Scientist: What is the starting design, and how does it sit on its target, a virion structural protein from an unclassified Caudoviricetes phage?

The target sequence is: MSWILATIVSTGAIGELPVVKEEEVSVSSIEVCRAIIDQHSSLYTRNNWNISYHRGDNSELHVINTNRTTKIIFVCKEKK

The starting nanobody is: QVQLAESGGGLVQPGGSLRLSCSASGGIDNVYIMGWYRQAPGKQRELVASIYIDDSDFTNYADSVKGRFTISRDNVEKRVYLEMNNLKPEDTAVYYCNADVLVKQYWGQGTQVTVSS

In silico complex, binder last:
């Protein structure tokens, strides 16, 4: 089975409709996808973004910059 | 803005080798990850290999290329290489260089790799 890493970028000021863009790339396995998410977690933390893993598994990471103008969601999805 | 320039693609027989090169220019101080993706006709763009552009040099590989492909980088210049050995027809695709600057990714124009007997 193949997997997808989806990246969802949401930008905009509080109280306005956000601009949302989504990009998907194939990855060969859930293990490769989680390794990329772990690398992103480390990278965004070092650059002072606020990060959170979402409940249920380590396959979804949310990062928000300090002024809250950009939120990015990284999520591993099984390709059908 | 980051500009990416790819080279090294071509036609090769199965079992052969190619080396791809990608150089990044412009605002490169904020490039944290570089990598190679590939896209065959009718398929979604697929991660092939990526490398951290910091002291860690962590790498990721697609399972189908482990042991055959090696990603490496030049610390002085923002340049990455993909050494591809024991090439197979299923490796045929356009290969794209990618650079990640946290909020945004940049893509190269792509270089064609064709593995045909």

Colleague: Every structure here is computed, and each swap's effect is inferred from a prediction, not measured. Numbering runs sequentially along each chain, not by an antibody scheme.

The nanobody's framework lies along a target strand, where binder R45 and L47 form backbone hydrogen bonds with target S26. Its loops meet a helical stretch: binder Y32, I33 and L102 rest on target L43, and binder D54 forms a salt bridge with target R46.

Scientist: Binder Y32 also hydrogen-bonds to target N47, while D100 in CDR3 has no steady partner. How does Y32->F/D100->L compare with the start in affinity?

Colleague: It is predicted to fall short, and no reliable pose emerges. Both swaps remove polar groups, but their effects cannot be separated. The start remains the incumbent, our best design so far.

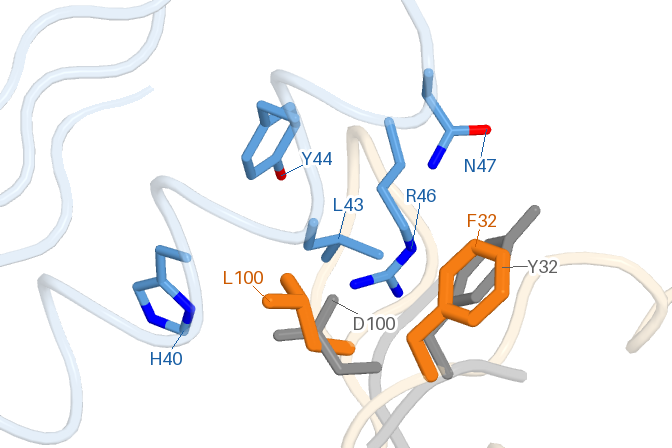
Y32->F/D100->L near target H40, L43, Y44 and N47, with old side chains gray, new ones orange and target residues blue. Dashes in these pictures mark polar contacts in a single prediction; only those that persist from model to model count as bonds in the text.

Scientist: In CDR2, Y52 leans on target Q39. Does Y52->F hold the target more tightly?

Colleague: Seemingly yes, by the prediction, and it becomes the incumbent. F52 lies against target S42, L43 and R46. Binder I33 gains target Q39 and H40, and binder S50 hydrogen-bonds to Q39, though binder L47 loses target V27. Without its hydroxyl, the ring probably settles more easily beside the nonpolar L43.

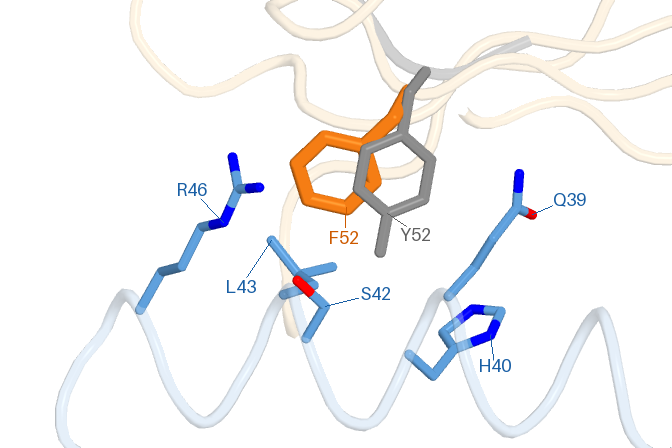
Y52->F with target Q39, S42, L43 and R46.

Scientist: L102 in CDR3 nestles among target L43, Y44 and N47. Is L102->F a gain-of-affinity swap?

Colleague: No, predicted affinity drops sharply, and the nanobody cannot be placed with confidence. A rigid aromatic ring may fit poorly where the branched leucine sits.

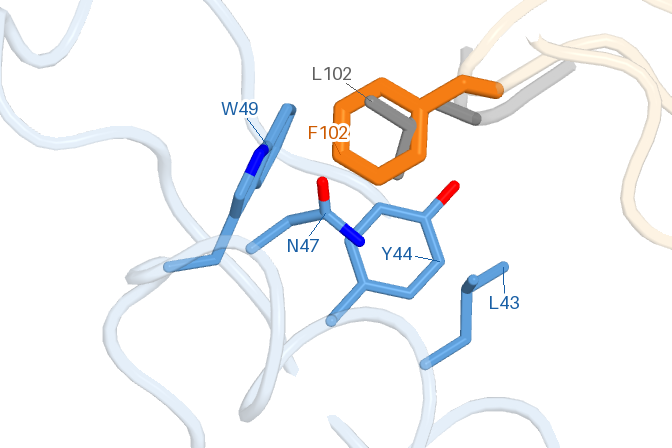
L102->F with target L43, Y44, N47 and W49.

Scientist: Q105, also in CDR3, only grazes target E23. How does Q105->F compare with the incumbent?

Colleague: It is predicted to outperform it by a wide margin, and is carried forward. F105 reaches T7, V9 and F74 on the target's strands. Binder F52 also picks up target Q39, while binder F58 loses target S42. The likely benefit is that the ring buries a largely hydrophobic patch that glutamine leaves unused.

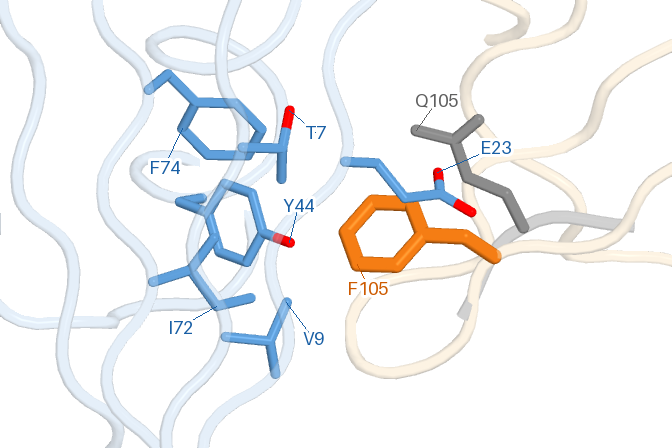
Q105->F with target T7, V9, E23 and F74.

Scientist: I33 in CDR1 touches target Q39, H40 and L43, and binder F52 touches target Q39, S42, L43 and R46. Does I33->F/F52->I grip more tightly?

Colleague: In the model, yes, and both swaps are kept. F33 meets target I36, Q39 and H40, while I52 retains only Q39. Binder D100 gains packing against target H40 and L43 and a hydrogen bond to Y44. Moving the ring between loops may seat the helix better, though neither swap can take the credit alone.

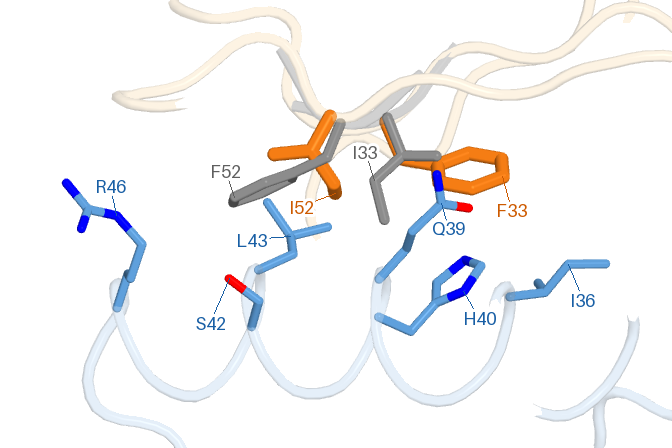
I33->F/F52->I with target I36, Q39, H40 and L43.

Scientist: Binder D100 now hydrogen-bonds to target H40 and Y44 and touches L43, while binder L102 contacts target L43, Y44 and N47. Does D100->F/L102->P gain affinity?

Colleague: No, computed affinity falls greatly, with no dependable pose. Phenylalanine cannot make aspartate's side-chain hydrogen bonds, and proline constrains the backbone. Either could be responsible.

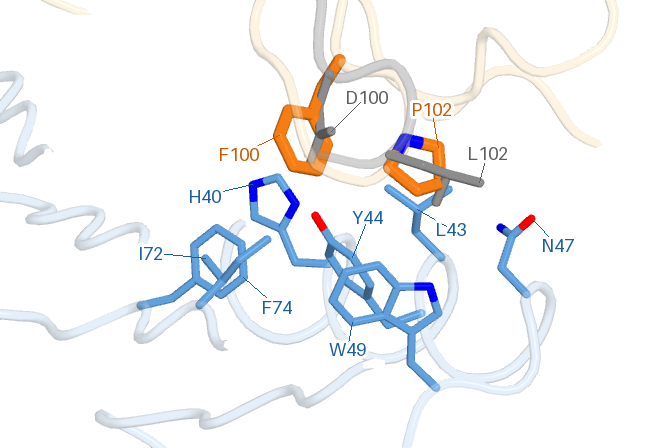
D100->F/L102->P with target H40, L43, Y44 and N47.

Scientist: Binder I52 touches just target Q39. How does I52->F compare with the incumbent?

Colleague: It is predicted to fall far short, and its placement is uncertain. Phenylalanine here is favorable alongside binder I33, but this variant carries F33. Two rings probably crowd each other over the same part of the helix.

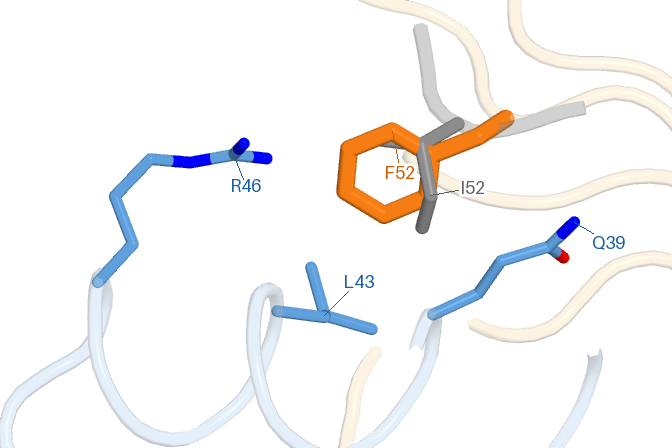
I52->F with target Q39, L43 and R46.

Scientist: F58 in CDR2 lies against target D38 and Q39, and its backbone hydrogen-bonds to Q39. Does F58->I hold on more tightly?

Colleague: Seemingly not; its modelled grip loosens. I58 keeps the backbone bond but loses the packing, and binder S50 loses its own backbone bond to target Q39. The flat ring seems to cover this surface better than the shorter isoleucine.

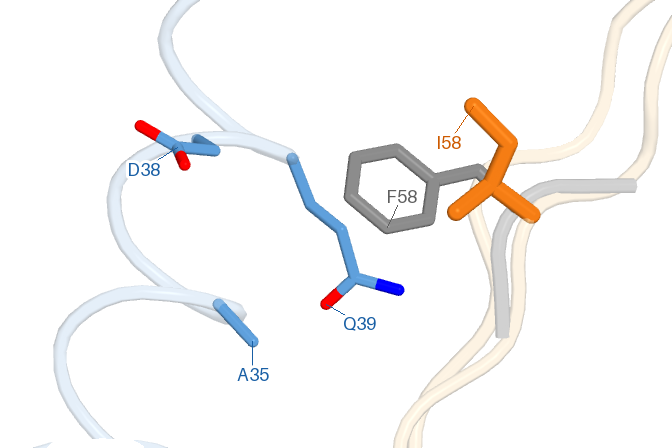
F58->I with target A35, D38 and Q39.

Scientist: In the incumbent, Y32 of CDR1 merely brushes target L43. Is Y32->H a gain-of-affinity swap?

Colleague: No, it greatly reduces predicted affinity. H32 brushes L43 just as lightly, so the contacts do not explain the loss.

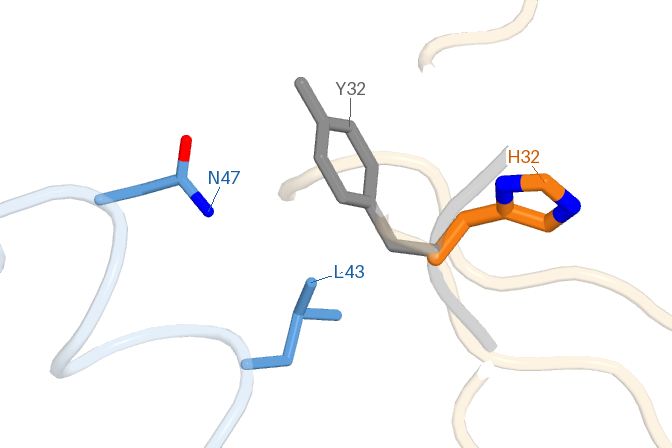
Y32->H with target L43 and N47.

Scientist: How does Y32->G, removing that side chain at the edge of target L43, compare with the incumbent?

Colleague: Its predicted affinity matches closely, and Y32 stays. G32 makes only glancing contact with target L43 and R46, and the backbone of binder I53 gains a hydrogen bond to R46. The tyrosine appears dispensable, so its removal alone is unlikely to explain the histidine result.

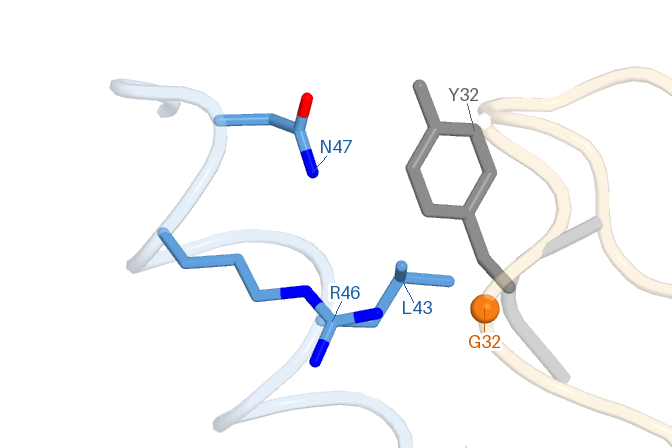
Y32->G with target L43, R46 and N47.

Scientist: S50 in CDR2 hydrogen-bonds to target Q39 through both backbone and side chain, and binder Y32 still skims target L43. Does Y32->H/S50->D grip more tightly?

Colleague: Seemingly not; the predicted grip is far weaker, and the nanobody docks differently. H32 now hydrogen-bonds to target Q39 and the backbone of A35, while D50 bonds to target S28. A charge may be unwelcome in serine's place, but Y32->H is very costly alone, so the share due to S50->D is unclear.

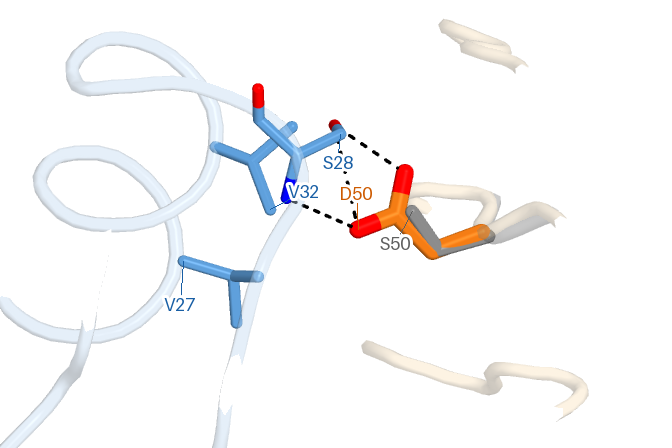
S50->D with target V27, S28 and V32, the old binder laid onto the new pose.

Scientist: Binder F33 contacts target I36, Q39 and H40, and binder I52 contacts Q39. Does F33->L/I52->L gain affinity?

Colleague: Yes, predicted affinity improves, making this the incumbent. L33 keeps Q39 and H40 but gives up I36, while L52 spans target Q39, S42 and L43. Two medium-sized hydrophobic side chains may share the helix surface more comfortably, though the gain belongs to the pair.

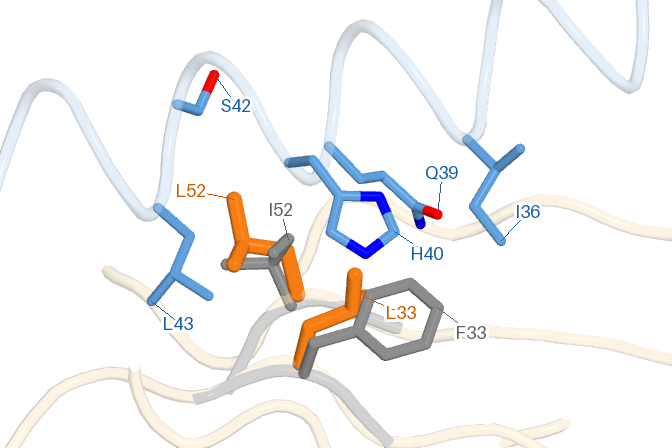
F33->L/I52->L with target I36, Q39, H40, S42 and L43.

Scientist: With binder L52 on target Q39, S42 and L43, and binder F58 on target D38 and Q39, how does L52->R/F58->M compare?

Colleague: It falls far short of the incumbent in the prediction, with no trustworthy pose. Arginine would bring bulk and charge beside the nonpolar L43, and methionine lacks the flat ring. Both may contribute.

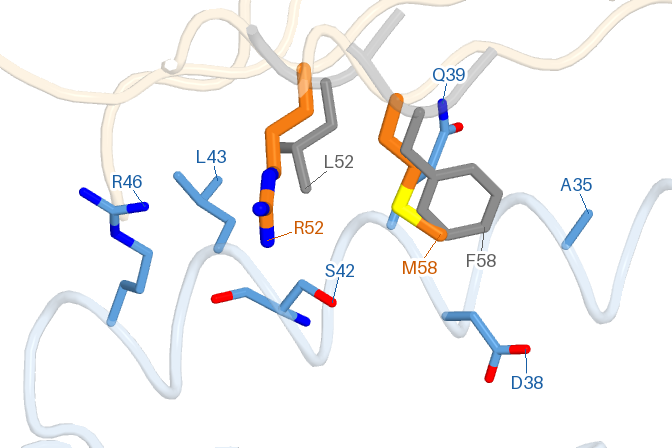
L52->R/F58->M with target D38, Q39, S42, L43 and R46.

Scientist: Binder L102 still sits against target L43, Y44 and N47. Does L102->P alone hold on more tightly?

Colleague: Seemingly not; the computed grip loosens drastically. P102 keeps those partners and adds target W49, and binder D55 gains a salt bridge to target R46. However, binder D100 loses packing on target H40, and binder V103 loses both its backbone bond to target Y44 and its contact with target I72. Proline probably distorts CDR3 at its neighbors' expense.

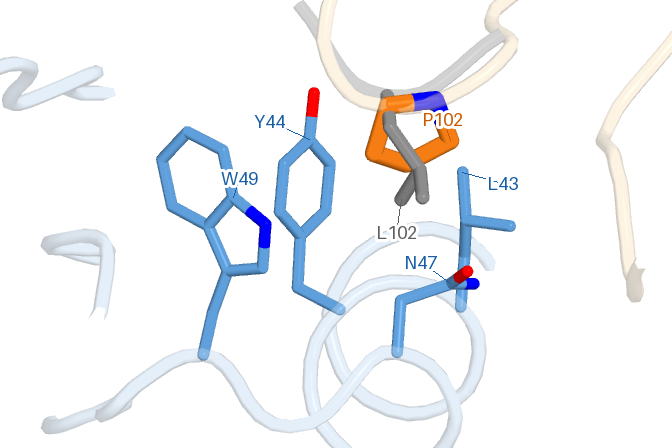
L102->P with target L43, Y44, N47 and W49.

Scientist: Starting from those same leucine contacts, is L102->H a gain-of-affinity swap?

Colleague: No, expected affinity is much lower. H102 retains only target N47, and binder D100 again loses packing on target H40, although binder F105 picks up target V9. A polar ring seems a poor replacement for leucine against L43 and Y44.

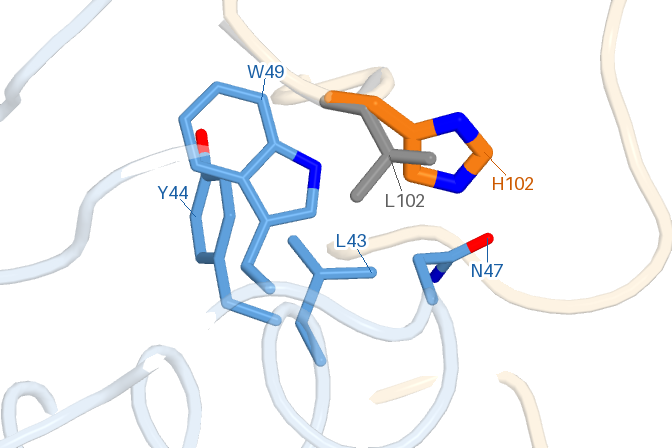
L102->H with target L43, Y44, N47 and W49.

Scientist: V31 in CDR1 touches target L43, which binder L102 contacts along with Y44 and N47. How does V31->I/L102->Y compare with the incumbent?

Colleague: It is predicted to fall short. I31 shifts to target R46 and Y102 keeps only N47, so both leave L43. That fits the poor showing of other rings at 102, although V31->I is never tried alone.

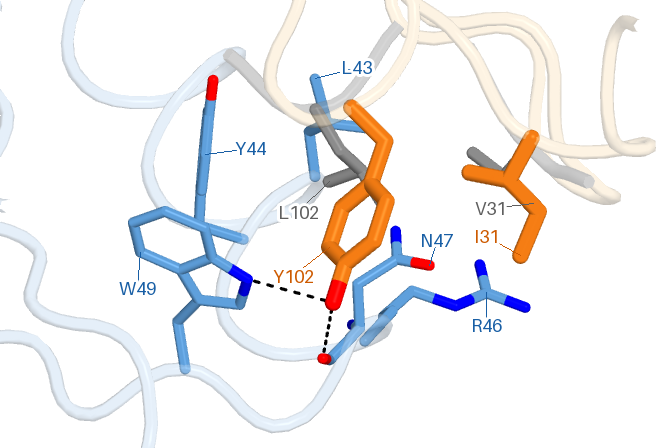
V31->I/L102->Y with target L43, Y44, R46 and N47.

Scientist: Binder L33 rests on target Q39 and H40, while D54 in CDR2 now hardly reaches target R46. Does L33->G/D54->G grip more tightly?

Colleague: Seemingly not; modelled binding is far weaker, with no convincing pose. Glycine removes the leucine's packing surface, and the two swaps may also make the loops floppier.

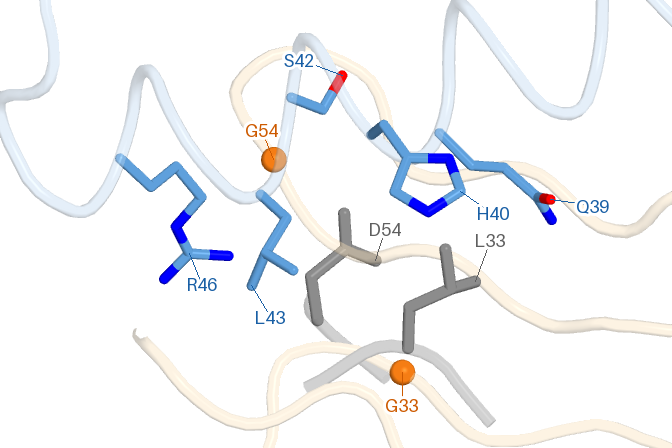
L33->G/D54->G laid onto the earlier design's pose, with target Q39, H40, L43 and R46.

Scientist: Which design comes out best overall?

Colleague: The one carrying I33->L/Y52->L/Q105->F. It is predicted to bind far better than the start, with a confidently modelled interface.

Its sequence is: QVQLAESGGGLVQPGGSLRLSCSASGGIDNVYLMGWYRQAPGKQRELVASILIDDSDFTNYADSVKGRFTISRDNVEKRVYLEMNNLKPEDTAVYYCNADVLVKFYWGQGTQVTVSS

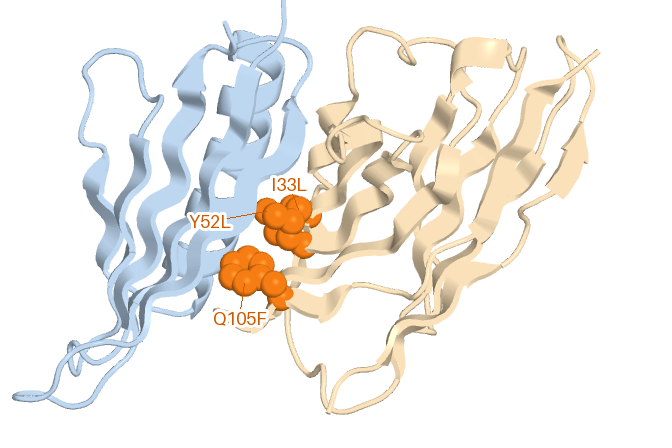
The whole final complex, with the target pale blue, the binder pale orange and side chains that differ from the start as orange spheres.

Scientist: What does this target want from a binder?

Colleague: The predictions favor covering both its strands and its helical face. On the strands, phenylalanine at binder 105 covers target T7 and F74 and gives the clearest gain from one swap, while the framework keeps its backbone bonds to target S26.

Around target Q39, H40 and L43, they favor hydrophobic side chains at binder 33 and 52, chosen as a pair, with two leucines the best combination tried. They also favor keeping phenylalanine at 58 and leucine at 102. Binder S50 and D100 supply hydrogen bonds, the first to target Q39 and the second to H40 and Y44, and look worth preserving, though neither is swapped alone.

The predictions argue against phenylalanine at both 33 and 52, histidine at 32, and aromatic rings or proline at 102. On the weaker evidence of paired swaps, they also disfavor aspartate at 50, arginine at 52 and glycine at 33.